# Side-chain swaps in a minibinder against LipMt

The target is LipMt.

Target sequence: MEVSLMGLAGMGWIAKSLTAAAELGLADHLDGTPMTAEELAKQTGTHPETLEALLRILSALGVFRRDDAGVYRNSALSDQLRDDHPQSMRHYVMLSGGLYADTFTAVTHTLRTGESAFRHLHGTRIYEYLEQRPAEADLYDKAMADLARPVAAALAGTYDFGAVRSVLDVGGNSGELLKGLLTAHPHLTGTCLDRPDVCARATAELAASDREDLKDRLVYRPGDFLQEVPAGSDLYTVKNVLHNWNHEHSVVILGRIREAMERTDADRSAGRRARLLVIEPLIETDLDWMRVLFQMVVCEDGTRGRTDEVQRAQIAEAGLEVLDTLRLSTGHTAHICAAAH

Starting binder sequence: SPIDEAVLIEERMIELAKKDLTEAAKYLFEKIKDYKKKIEEQKRIIKEFDESGDSDDPYIRTILDTKLVLMYLDLVKMERNLRVLEEQIERRKR

Computed backbone of the complex, before any changes:
Amino acid sequence: MEVSLMGLAGMGWIAKSLTAAAELGLADHLDGTPMTAEELAKQTGTHPETLEALLRILSALGVFRRDDAGVYRNSALSDQLRDDHPQSMRHYVMLSGGLYADTFTAVTHTLRTGESAFRHLHGTRIYEYLEQRPAEADLYDKAMADLARPVAAALAGTYDFGAVRSVLDVGGNSGELLKGLLTAHPHLTGTCLDRPDVCARATAELAASDREDLKDRLVYRPGDFLQEVPAGSDLYTVKNVLHNWNHEHSVVILGRIREAMERTDADRSAGRRARLLVIEPLIETDLDWMRVLFQMVVCEDGTRGRTDEVQRAQIAEAGLEVLDTLRLSTGHTAHICAAAH
Amino acid sequence: SPIDEAVLIEERMIELAKKDLTEAAKYLFEKIKDYKKKIEEQKRIIKEFDESGDSDDPYIRTILDTKLVLMYLDLVKMERNLRVLEEQIERRKR
């Protein structure tokens, strides 16, 4: 890569400009309605000359398109900043340039101490911080949904769901993984296991939505997966959960899932055994270390990168056996597991 | 732009993969080759900017470098997608 320190130093300005475009909903205003910067500024309550400068910079990068008459429209990339785009990243961009970027202002603390910069700045873990801040919690949930949708699409197209009727997602949050699977595979039903407050919000959101195709097929089950996972599902998934926990708790979580799978297998006269997909972004290349640094800065103290070897060791320690491995286009690895003999 | 083009390549690859994994892989393989050439073109543009004399404007260099970084990230993603397609093709042969 042939970049310069001067160029790299300026990338923060580009990132904040992108975040501003997402916050202002510029892509949504331009949906089907190309505009000059002056016209768009009137609709967004922004300063026209400043908006013009931002739009020219982002267009030079292909985020928006500018024609010779100074009319702006969405590009394929900026369409992904629209709220209703199937691959929207709008809320993740807002989180990334907002709370996450603010947390990185204290990255030197993490470098000197090994302690979370988030906890250093706010005195609490991110989930405790969000409990007191409903608007930020809503943004966080939507950003996590933005990240989950590509994983759901990749899994739906890669794993063979032909023999699966029911899926339980452990720690599924707003249920975006399940929503993607159920949309792609109409025969599936889904259960999202998460904390009571998460399930209450997600249930209300689904009920208020126009997703009639999901309302009879997706349920939110409140619980504590450190204590118990409900039995009775053909397939269990745990995605982006284990990397939030230390080794001991990761093994406990996997063990609770194994117990549910064993109870499921014991209750069935057919020879079909329950499966678990452990879905995580694993360290494979030097580029994966950016996610590790992010986790050290933003997540809890003592988080460490996960390799294929580490994850397989935790799976085995929990009494599970890896039957096969799938790589997803998102960079995730899915270990396909069954209860060990 | 090359950045916007990468999004369109992925969308086309996904549509092809719904019908024929081998055709999707062939399409992506050729697009990766073309995209590597575009990366070399961007490197040449940066070199010409540096050699053109006084490059007092740090903002132009920031735009040029950002394009190059984004193009490399797109290439990494394209190559990962190709490997995933190839693995899926091999699984279906078994």

All structures and effects reported here come from computational predictions of the interface, not from measurement.

## Step 1. I3L

I3L, in the binder's first helix, is predicted to stabilize the complex. Both isoleucine and leucine rest against target Leu61, so the gain may reflect a better fit of leucine's shape at this hydrophobic spot. It comes although binder Tyr72 loses contact with target Met1, and binder Arg91 loses its hydrogen bond to the backbone of target Thr325. Leu3 enters the working design.

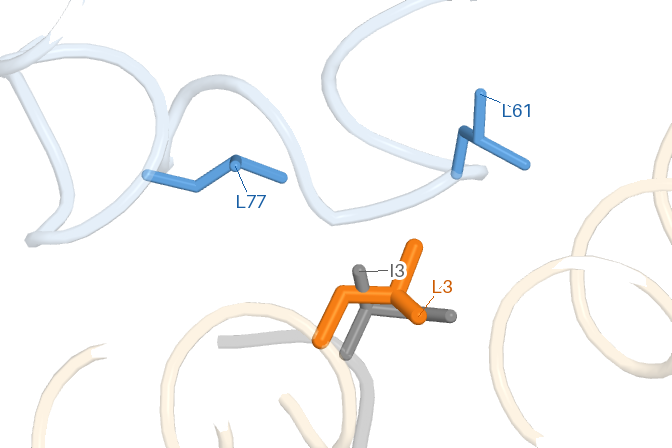
I3L beside target Leu61 and Leu77, with the old side chain gray, the new one orange and target residues blue. The close-ups each come from a single predicted structure, whose polar contacts are dashed; a bond that most other predictions lack is treated as absent in the text.

## Step 2. E11V

E11V leaves predicted stability essentially unchanged. Binder Glu11, in helix 1, only grazes target His85, and valine finds no lasting partner, so little is gained or lost. The working design keeps Glu11.

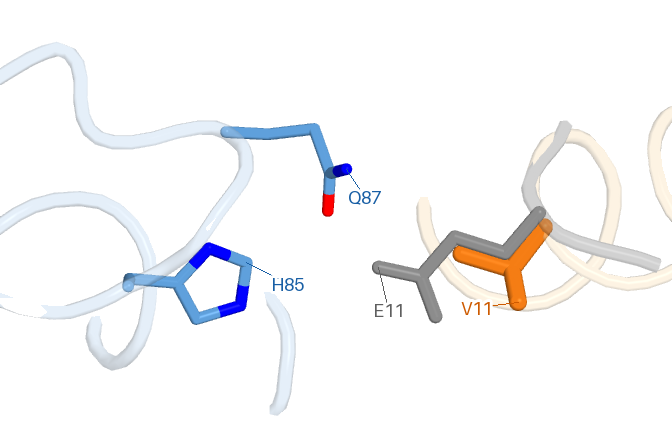
E11V with target His85 and Gln87.

## Step 3. R80S

The predicted effect of R80S, in helix 3, is strongly negative. Binder Arg80 hydrogen-bonds to the backbone of target Ser329 and lies against Thr330 and Gly331 in the same loop. Serine makes none of these contacts, probably because it is too short. Farther along the interface, binder Thr62 and Thr66 also lose contact with target Ile14. Arg80 stays.

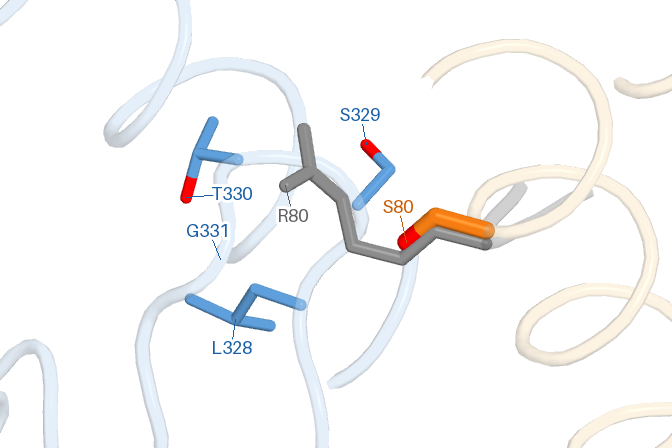
R80S beside target Leu328, Ser329, Thr330 and Gly331.

## Step 4. R44A

For R44A, the predicted effect is neutral. Neither arginine nor alanine engages the target consistently from this position in helix 2, and the swap is not kept.

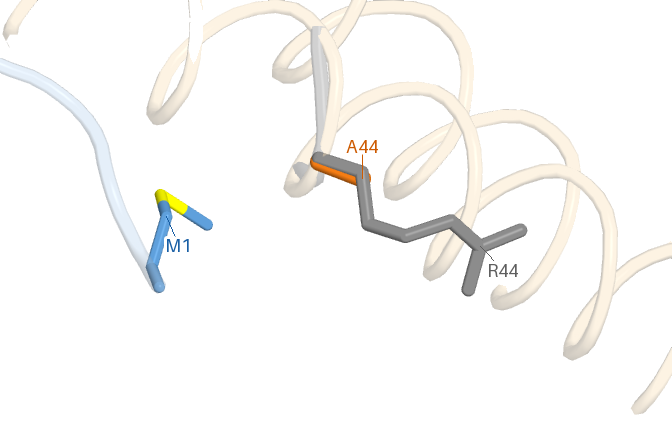
R44A with target Met1.

## Step 5. D4E

Lengthening an acidic side chain in helix 1 with D4E has a positive predicted effect. Binder Asp4 forms a salt bridge with target Arg65, sits against target Ser75 and Ala76, and hydrogen-bonds to the target backbone at Ala76 and Leu77. Glutamate retains all of this except the bond to Leu77. Its extra methylene may allow a more comfortable salt bridge, although the contacts alone do not explain the gain. Glu4 joins the working design.

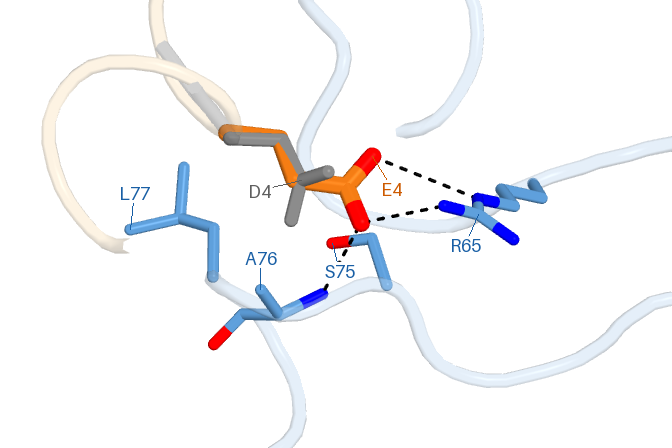
D4E among target Arg65, Ser75, Ala76 and Leu77.

## Step 6. R44Q

R44Q makes no appreciable difference to the prediction. Like arginine and alanine, glutamine has no steady partner on the target, which suggests that binder position 44 matters little to the interface. Arg44 remains.

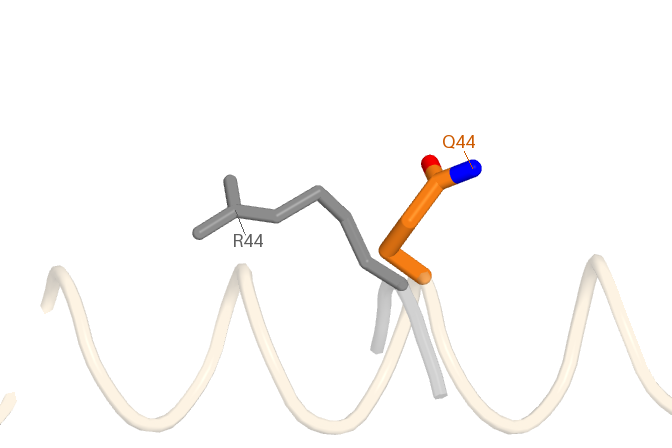
R44Q, with no target residue near enough to be drawn.

## Step 7. I14T/L73N/E86K

Together, I14T/L73N/E86K are predicted to stabilize the complex. The swaps make hydrophobic positions in helices 1 and 3 polar and reverse a charge in helix 3. None of these positions holds a steady target contact before or after, and binder Val76 loses its contact with target Leu287. The contacts therefore leave the gain unexplained, and no single swap can be credited. All three are carried forward.

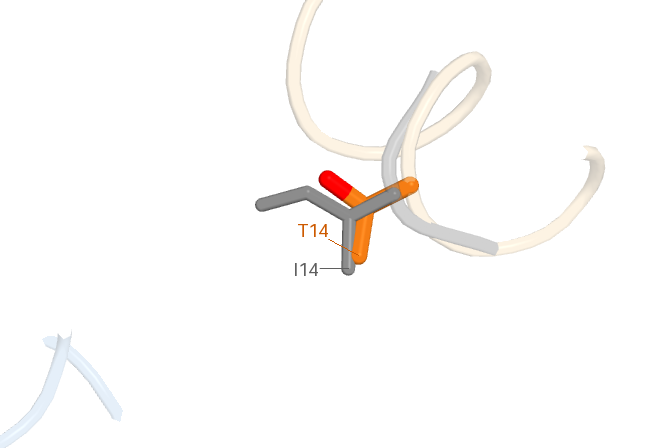
I14T, with no target residue within drawing distance.

## Step 8. E11V/K67R/E87K

E11V/K67R/E87K is predicted to destabilize the complex. In helix 3, binder Glu87 forms a salt bridge with target Arg327, which the positively charged lysine cannot replace. Binder Arg67 preserves the hydrogen bond that Lys67 makes to the backbone of target Ala60, but gives up packing against target Leu61. Binder position 11 has no steady contact either way.

Since E11V alone is neutral in step 2, suspicion falls on the other swaps, especially the charge reversal, though neither is isolated. The set is discarded.

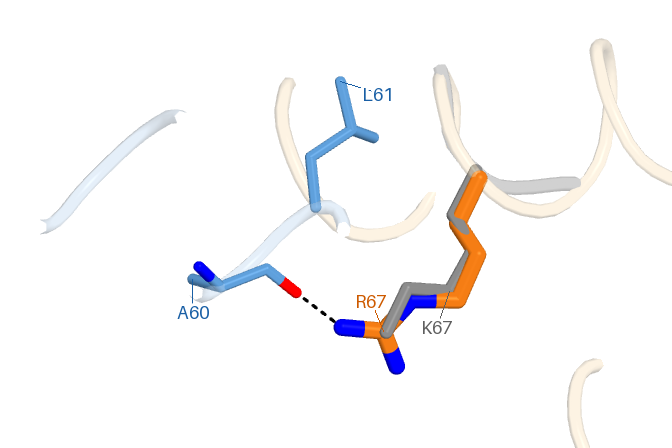
K67R beside target Ala60 and Leu61.

## Step 9. L3N

With L3N, the predicted effect is negative. In the working design, Leu3 now only brushes target Leu61 and Leu77, as does asparagine. A polar amide plausibly suits these hydrophobic neighbours less well. The cost could also be indirect, since target Ala60 loses both its packing with binder Ile63 and its backbone hydrogen bond with binder Lys67. Leu3 is retained.

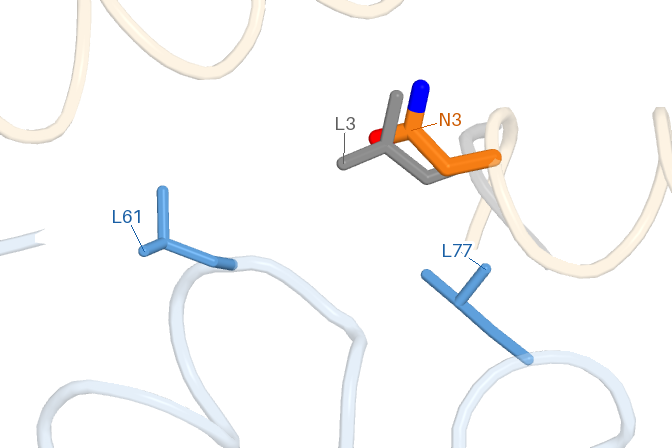
L3N near target Leu61 and Leu77.

## Step 10. I63V/D65L/R80Q

The helix 3 swaps I63V/D65L/R80Q are predicted to destabilize the complex greatly. Binder Asp65 hydrogen-bonds to both the backbone and the side chain of target Ser4. Leucine keeps the packing against target Val3 and Gly7 and adds target Met11, but its side chain cannot form those bonds. Binder Gln80 touches only Gly331 of the target loop, giving up Thr330 and the hydrogen bond to Ser329.

Binder position 63 shifts from target Ala60 to Leu61, and binder Lys67 loses contact with both. Step 3 makes the loss of Arg80 a likely contributor, but the shares cannot be separated. None of the swaps is kept.

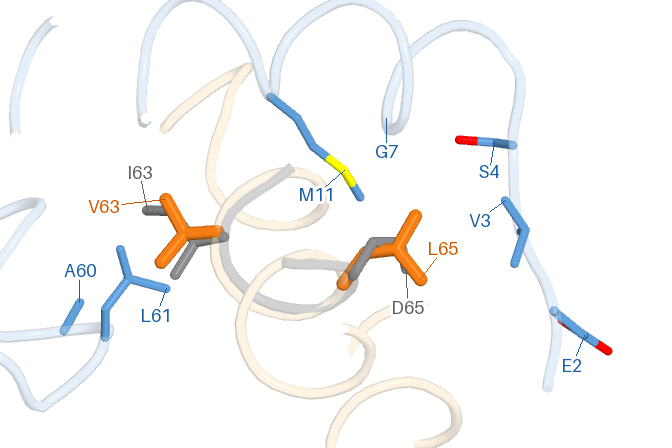
D65L and I63V with target Val3, Ser4, Gly7, Met11, Ala60 and Leu61.

## Step 11. K67Q

Predicted stability is about the same after K67Q. Glutamine gives up the hydrogen bond from binder Lys67 to the backbone of target Ala60 and only skims target Leu61. These contacts thus appear dispensable, which adds to the suspicion on E87K in step 8. The working design keeps Lys67.

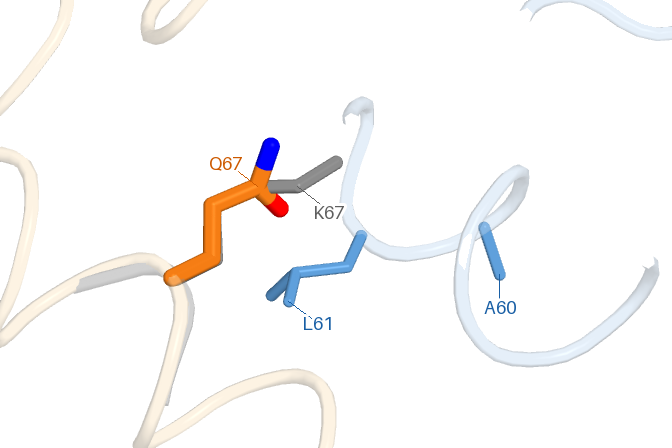
K67Q next to target Ala60 and Leu61.

## Step 12. E4D

E4D restores the starting residue, and its predicted effect is negative. Binder Asp4 gains hydrogen bonds to target Ser75 and the backbone of target Leu77, but here lacks the salt bridge with target Arg65. Aspartate does form that bridge in step 5, so it can reach; glutamate may simply hold it with better geometry. Both comparisons favor Glu4, which stays.

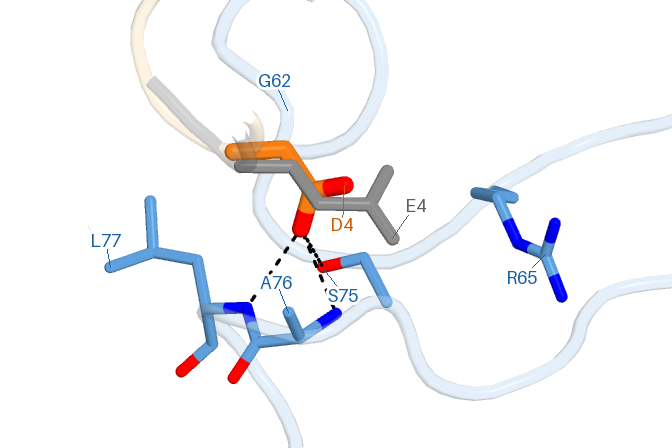
E4D among target Gly62, Arg65, Ser75, Ala76 and Leu77.

## Step 13. I46Y/D65I/R83M

A large destabilization is predicted for I46Y/D65I/R83M. In helix 2, binder Tyr46 lies against target Glu2 and hydrogen-bonds to its backbone, where Ile46 hardly reaches. Binder Met83 replaces an arginine close to the like-charged target Arg327 and packs against that residue instead. Binder Ile65, however, loses the hydrogen bonds to target Ser4 and the contact with target Val3.

Elsewhere, binder Arg80 loses its bond to target Ser329, binder Glu87 loses its salt bridge with target Arg327, and binder Asp50 approaches the like-charged target Glu2. New packing of binder Arg61 on target Gly7 and binder Leu68 on target Met1 does not compensate. The lost polar contacts plausibly dominate, although no single swap can be blamed. The set is dropped.

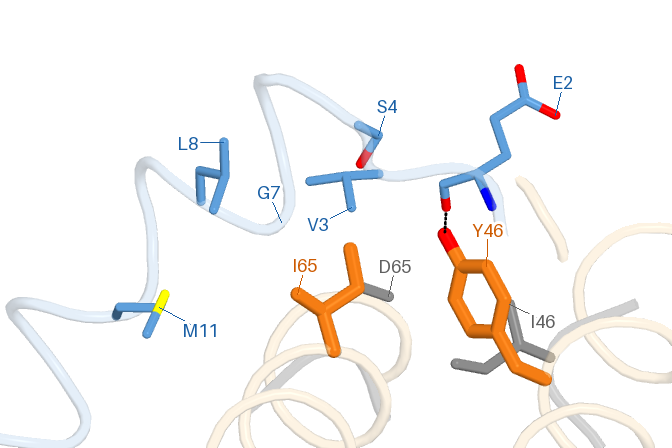
D65I and I46Y with target Glu2, Val3, Ser4, Gly7, Leu8 and Met11.

## Step 14. K43H

K43H, in helix 2, is predicted to be neutral. Histidine stays against target Glu2 and also touches target Met1, but loses lysine's salt bridge to that glutamate. Binder Ile63 and Lys67 lose their contacts at target Ala60 and Leu61, while binder Arg94 gains a salt bridge with target Asp324. These changes may cancel, or each may matter little. Lys43 remains.

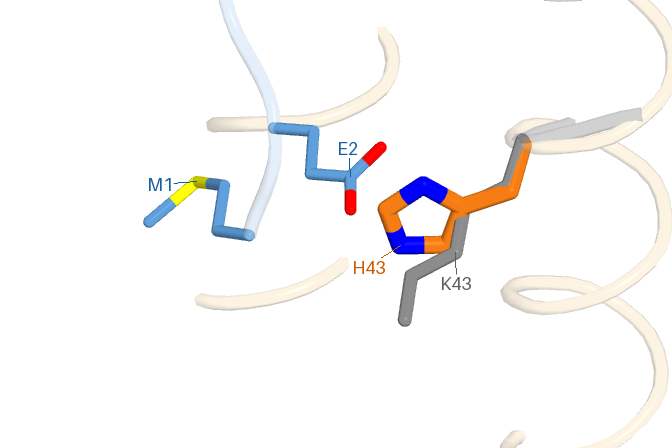
K43H beside target Met1 and Glu2.

## Step 15. L68H

No real change is predicted for L68H in helix 3. Both side chains make only glancing contact with target Glu2 and Val3. Binder Arg61 gains packing against target Ser4, and binder Arg83 a salt bridge with target Glu284, without evident benefit. The swap is not adopted.

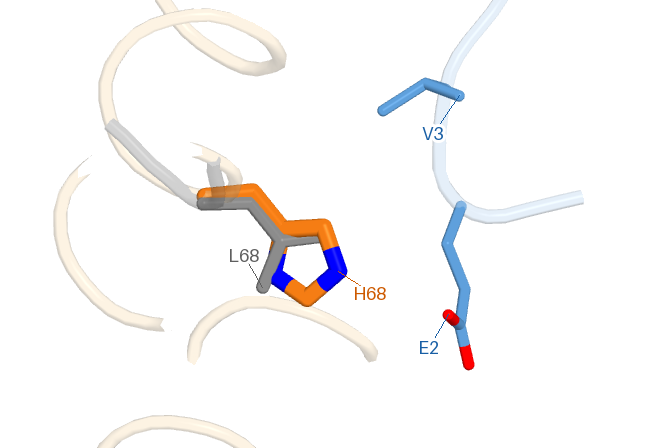
L68H near target Glu2 and Val3.

## The resulting design

The best design overall is the working design from step 7, carrying I3L/D4E/I14T/L73N/E86K. Its interface is modelled with confidence, and its complex is predicted to be far more stable than the starting one.

Final binder sequence: SPLEEAVLIEERMTELAKKDLTEAAKYLFEKIKDYKKKIEEQKRIIKEFDESGDSDDPYIRTILDTKLVLMYNDLVKMERNLRVLKEQIERRKR

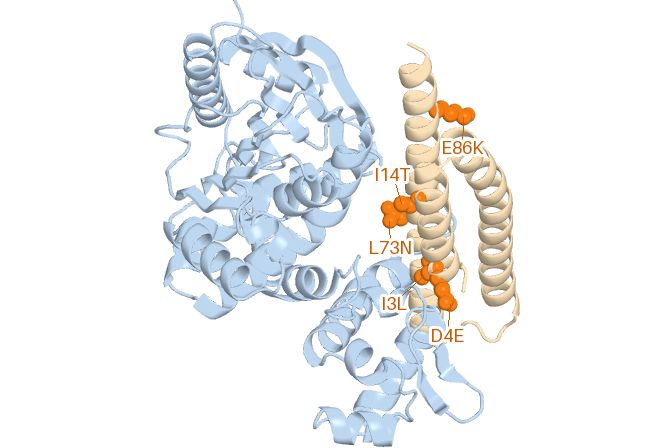
The whole final complex, with the target pale blue, the binder pale orange and side chains that differ from the start as orange spheres.

## What the predictions favor against LipMt

Binder helix 3 carries most of the modelled interface. The clearest preference is for Arg80, whose long side chain donates a hydrogen bond to the backbone of target Ser329. The predictions also appear to favor a hydrogen-bond acceptor at binder position 65, facing target Ser4, and an acid at binder position 87, facing target Arg327, although both inferences rest on combined swaps.

Other contacts along this helix are not tested directly. Binder Tyr59, Thr62, Thr66 and Val69 cover the target helix bearing Met11, Trp13 and Ile14, while binder Gln88 and Arg91 pair with target Thr158 and Asp324, respectively.

In binder helix 1, the predictions favor glutamate over aspartate at position 4, opposite target Arg65, and leucine over isoleucine or asparagine at position 3, near target Leu61. Binder Thr14, Asn73 and Lys86 are supported only as a group. Binder positions 11, 43, 44, 67 and 68 tolerate the single swaps tried, without gain.

The predictions argue against shortening binder Arg80 and, less certainly, against making Asp65 hydrophobic or reversing the charge of Glu87. In the combinations tried, added packing does not make up for losing these polar contacts.